Client: The target is a SnoaL-like domain-containing protein from Paenibacillaceae: MMSREMKDMIDSYVQAYNTFDIEGMMSFLHDDITFRNIAGGEITTQTQGIQQFRELAQQSAAMFAVRCQTITGYNMSDNCIEVGITYTGTFAVDLPNGYKSGERLELTGTSKFKIADDKIILIEDYS

The starting nanobody, numbered sequentially like the target, is: QVQLQESGGGLVQPGGSLRLSCIASGRTGSLHAMGWFRQVPGKERTFVSGIELSTGNTYYVNSVKGRFTISRDRAKNTVYLQMNSLKPEDTAVYYCAAVNIFAFTQYWGQGTQVTVSS

Consultant: All structures and binding effects here are computed predictions, not measurements.

Client: What does the first step, F to Y at position 102 in the binder's CDR3, do?

Consultant: F102 packs against target A39 and L107, and its backbone hydrogen-bonds to N37. The edit is predicted to be harmless, and the baseline stays. Tyrosine keeps only the L107 contact, which suggests the others are individually dispensable.

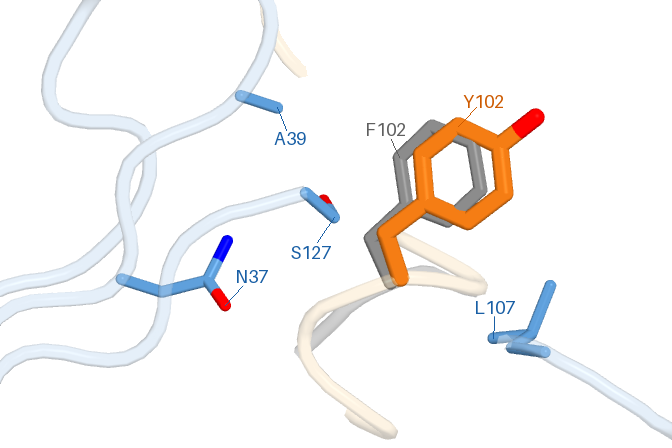
F to Y at position 102 near target N37, A39 and L107, with the old side chain gray, the new one orange and target residues blue. The close-ups each come from a single predicted structure, whose polar contacts are dashed; only those that persist from model to model count as bonds in the text.

Client: And A to L at position 33, in CDR1?

Consultant: A33 rests against target loop residues P96 and N97. Computed binding goes down sharply. Leucine touches the same pair, but binder Y59, V99 and F102 each lose a contact, despite gains at F47 and N100. The extra bulk probably shifts how the partners sit together.

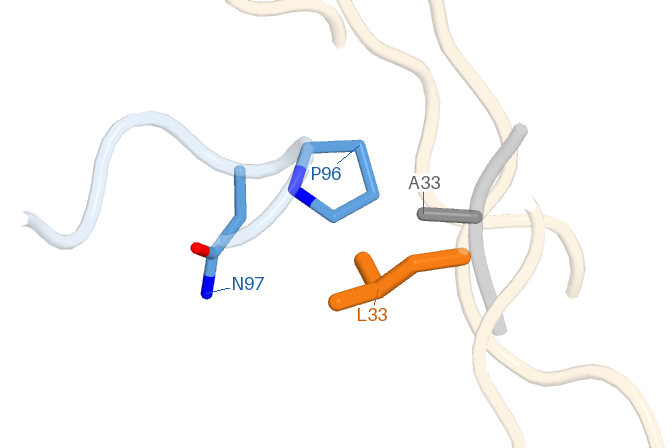
A to L at position 33, beside target P96 and N97.

Client: What about S to K at position 30, also in CDR1?

Consultant: S30 lies against target T44 and hydrogen-bonds to its backbone. The variant is far less likely to bind, by the model. Lysine still touches T44 without that bond, and binder V99 loses target L95. A long, charged side chain may fit poorly against this strand.

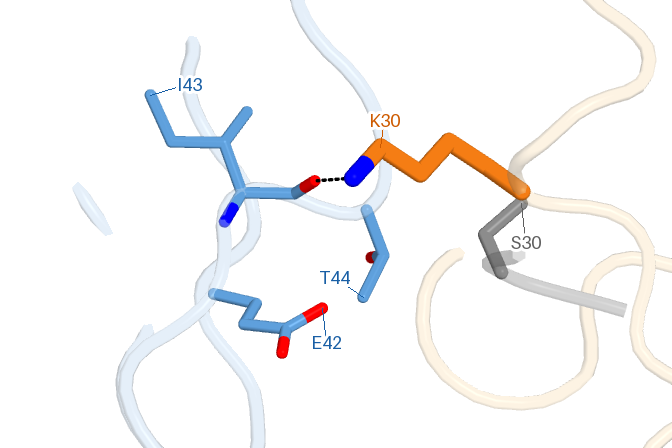
S to K at position 30, with target E42, I43 and T44.

Client: Back in CDR3, how does F to M at position 104 fare?

Consultant: F104 nestles among target F64, Y87, L105 and L107, with a backbone hydrogen bond to S60. Predicted binding is weaker. Methionine keeps all but L107, while binder Q106 picks up target M63. A flexible chain probably fills this hydrophobic pocket less fully than a flat ring.

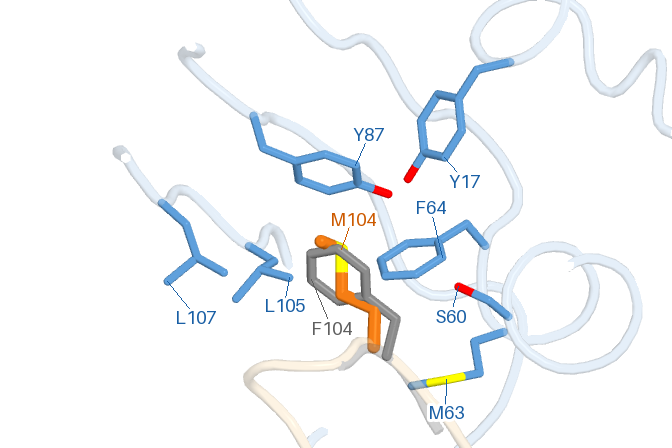
F to M at position 104, among target F64, Y87, L105 and L107.

Client: Suppose the edit is N to Y at position 100?

Consultant: This CDR3 asparagine hydrogen-bonds to target T44 and T45. The result is inferior by the score. Tyrosine merely leans on T44, and although binder H32 and F102 gain contacts, the backbone bond from F102 to target N37 disappears. The large ring may nudge the loop out of place.

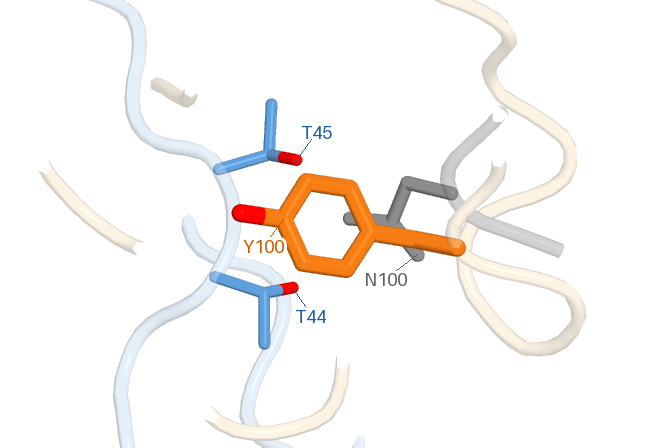
N to Y at position 100, next to target T44 and T45.

Client: What happens with A to K at position 97?

Consultant: A97, at the base of CDR3, only grazes target P96. The edit is predicted to be very harmful. Lysine packs against P96 and hydrogen-bonds to the backbone of target D94, but binder Q1 loses target T45 and Q46, and V99 loses L95. Accommodating it seems to cost more than the new bond returns.

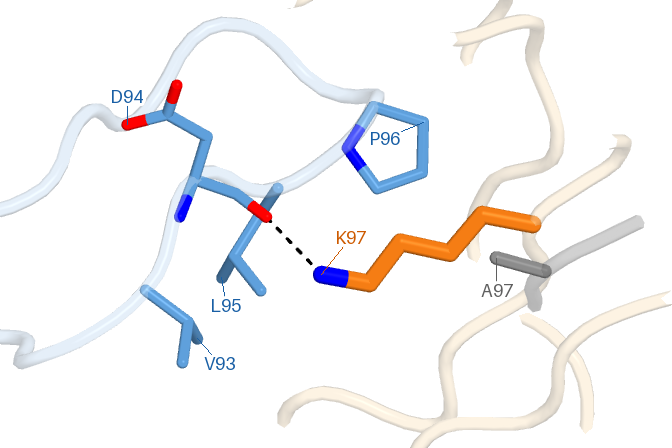
A to K at position 97, by target D94, L95 and P96.

Client: And T to L at position 105 of the binder?

Consultant: This CDR3 threonine hardly reaches target L56, Q59, S60 and M63. Computed binding goes up, and the variant becomes the baseline. Leucine settles against target T45, L56, Q59 and S60. Binder R27 gains a hydrogen bond to the backbone of I43, Q106 bonds through its own backbone to Q59, and I101 reaches F91, though Q1 loses T45. A larger, nonpolar side chain likely fills spare room between the target's helix and strand.

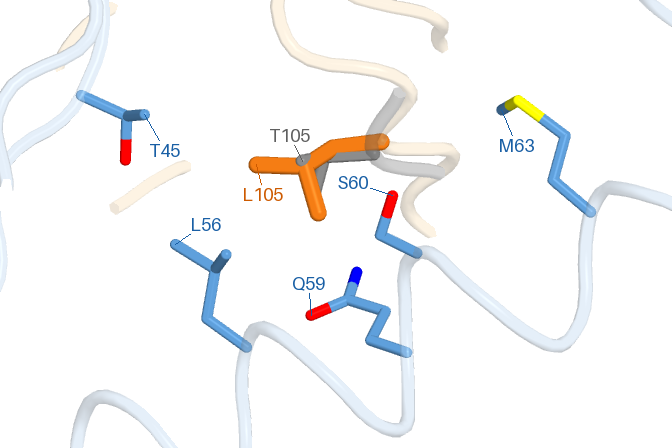
T to L at position 105, with target T45, L56, Q59, S60 and M63.

Client: From there, what does V do, in F to V at position 104?

Consultant: The baseline still has F104 in the pocket of target F64, Y87, L105 and L107. Predicted binding is much weaker. Valine keeps the S60 bond but packs only against M63 and F64, and the binder's hydrogen bonds to N37 and Q59 go. It is probably too short to anchor the loop.

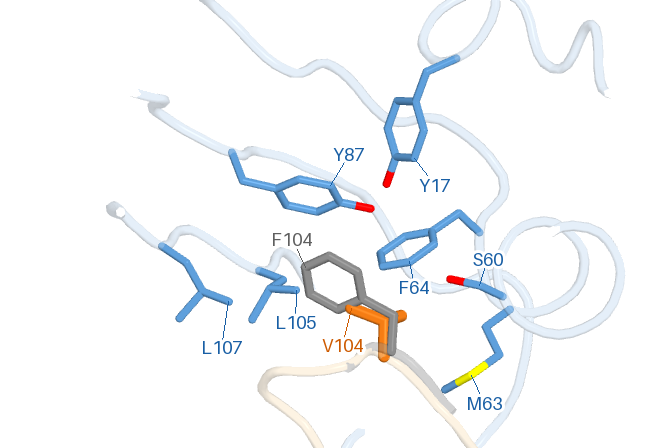
F to V at position 104, with target M63, F64, Y87 and L107.

Client: How about F to Y at position 104?

Consultant: The starting point is the same ring in the same pocket. This variant is far inferior by the score. Tyrosine retains every contact, and binder F47 adds target P96, so the contacts don't explain the drop. Possibly the hydroxyl is crowded, or buried without a partner.

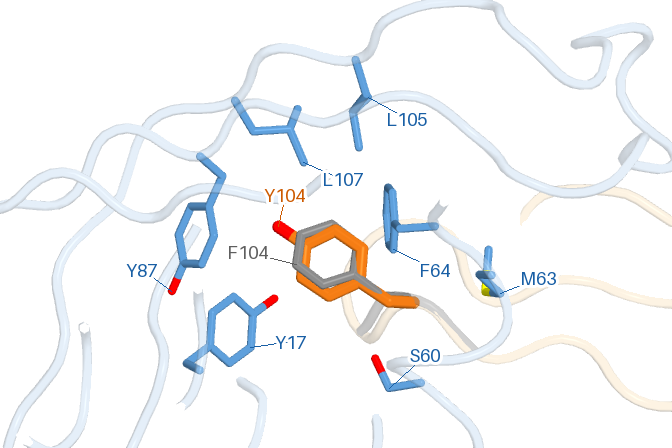
F to Y at position 104, surrounded by target Y17, F64, Y87 and L107.

Client: And N to S at position 100?

Consultant: In the current baseline, N100 hydrogen-bonds only to target T44. Computed binding is essentially level, so the edit is not carried forward. Serine makes no lasting contact; binder Q1, R27 and F47 gain contacts, while I101 and A103 lose some. The bond appears expendable, which points to bulk as tyrosine's earlier problem here.

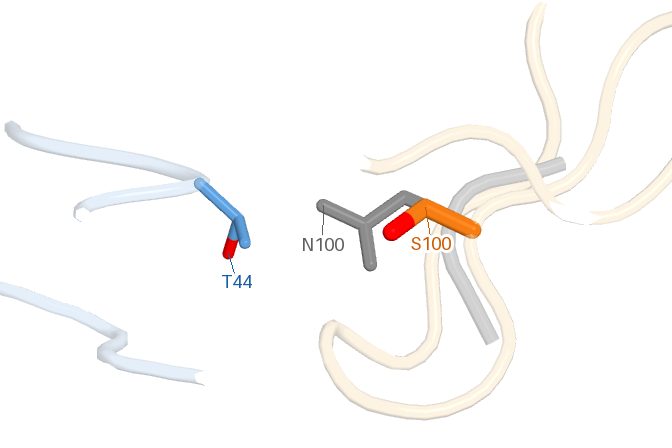
N to S at position 100, opposite target T44.

Client: What comes of R to K at position 27, in CDR1?

Consultant: R27 hydrogen-bonds to the backbone of target I43. The variant is about as likely to bind, by the model, and arginine stays. Lysine just brushes I43, T44 and T45, so that bond probably contributes little.

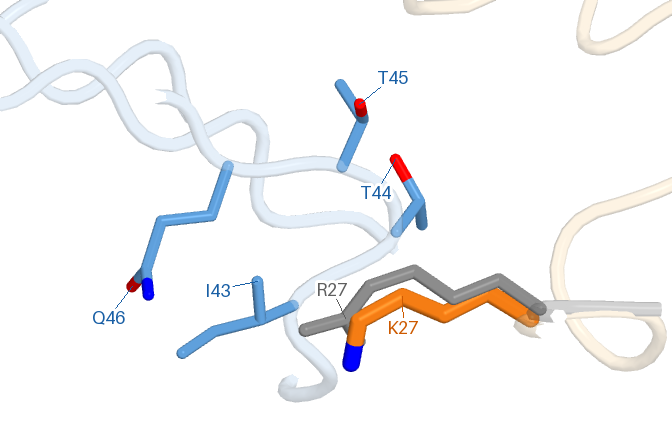
R to K at position 27, alongside target I43, T44 and T45.

Client: And F to P at position 104?

Consultant: Again the edit removes the ring that meets target F64, Y87, L105 and L107. Computed binding goes down steeply. Proline keeps the S60 bond but, like valine, packs only against M63 and F64. Binder F102 and A103 lose target N37, and I101 loses F91. Proline likely leaves the pocket underfilled and may also constrain the loop.

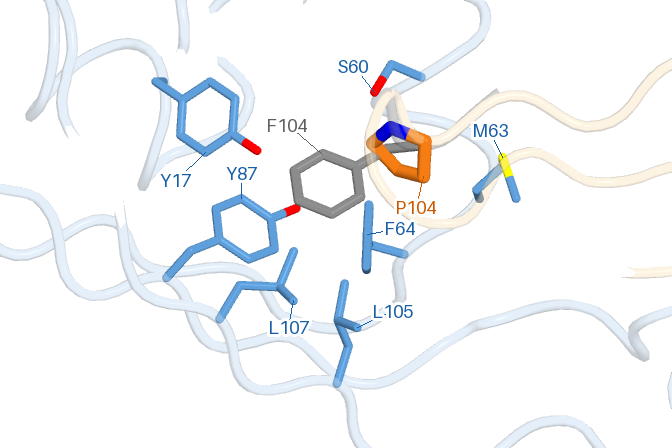
F to P at position 104, with target S60, M63, F64 and Y87.

Client: What about F to K at position 102?

Consultant: F102 still packs against target A39 and L107, its backbone bonded to N37. Predicted binding is stronger, and this becomes the baseline. Lysine keeps just the backbone bond. Binder I101 trades target F91 for target L105, and R27 gains T44. The contacts don't clearly explain the gain; perhaps this spot is exposed enough to suit a flexible, charged side chain.

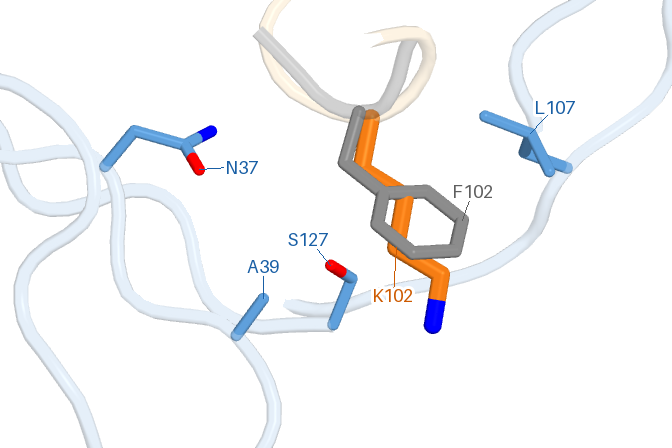
F to K at position 102, near target N37, A39, L107 and S127.

Client: How does S to A at position 30 turn out?

Consultant: By now S30 touches target T44 without a hydrogen bond. The edit is predicted to be neutral, and serine remains. Alanine makes the same contact. Taken with the lysine result, this suggests small size matters more than the hydroxyl.

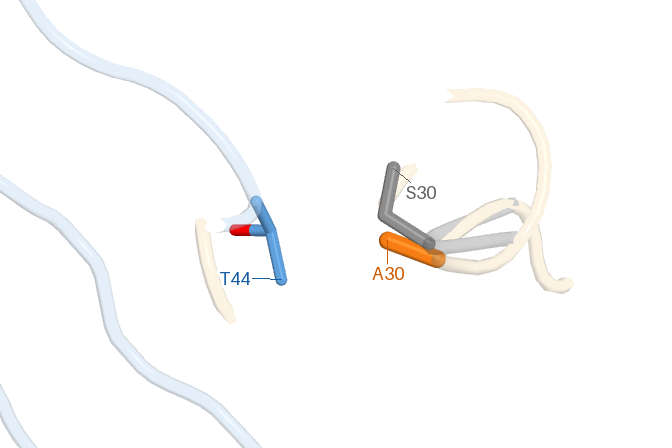
S to A at position 30, against target T44.

Client: And G to A at position 50, in CDR2?

Consultant: G50 makes only glancing contact with target P96. The variant is much less likely to bind, by the model. It has no reliable predicted placement on the target, so there are no new contacts to interpret. There may be no room for even a methyl group beside this target loop.

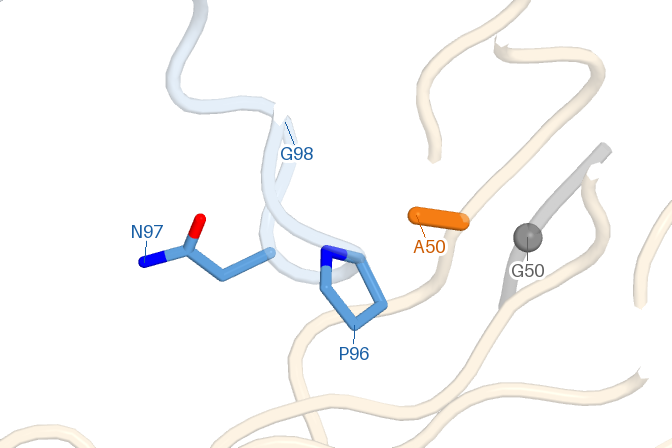
G to A at position 50, facing target P96, N97 and G98.

Client: Which design comes out best overall?

Consultant: The one combining T to L at position 105 with F to K at position 102. It is superior to the start by the score, and its interface is predicted with confidence: QVQLQESGGGLVQPGGSLRLSCIASGRTGSLHAMGWFRQVPGKERTFVSGIELSTGNTYYVNSVKGRFTISRDRAKNTVYLQMNSLKPEDTAVYYCAAVNIKAFLQYWGQGTQVTVSS

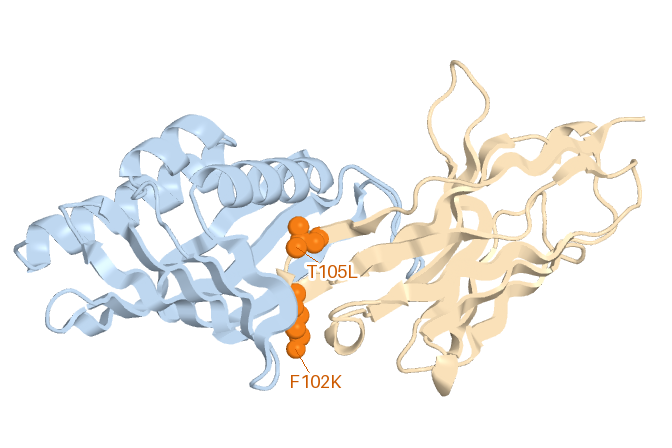
The whole final complex, with the target pale blue, the binder pale orange and side chains that differ from the start as orange spheres.

Client: So what does this target want from a binder?

Consultant: The predictions favor a CDR3 anchored by phenylalanine at 104, in the pocket of target F64, Y87, L105 and L107; shorter, more flexible and hydroxyl-bearing replacements all do worse. They favor leucine at binder 105, against target T45, L56 and Q59, and lysine over the aromatic rings tried at 102. Backbone hydrogen bonds from binder 102, 104 and 106 reach target N37, S60 and Q59.

Binder A33, F37, Y59 and V99 cradle the target loop from D94 to G98, though the last three are untested. Around that loop, the predictions favor keeping A33, G50 and A97 small. Near target I43 and T44, they tolerate serine or alanine at 30, asparagine or serine at 100, and arginine or lysine at 27. What they disfavor is added bulk at 30, 33, 50, 97 or 100, even when it brings a new contact.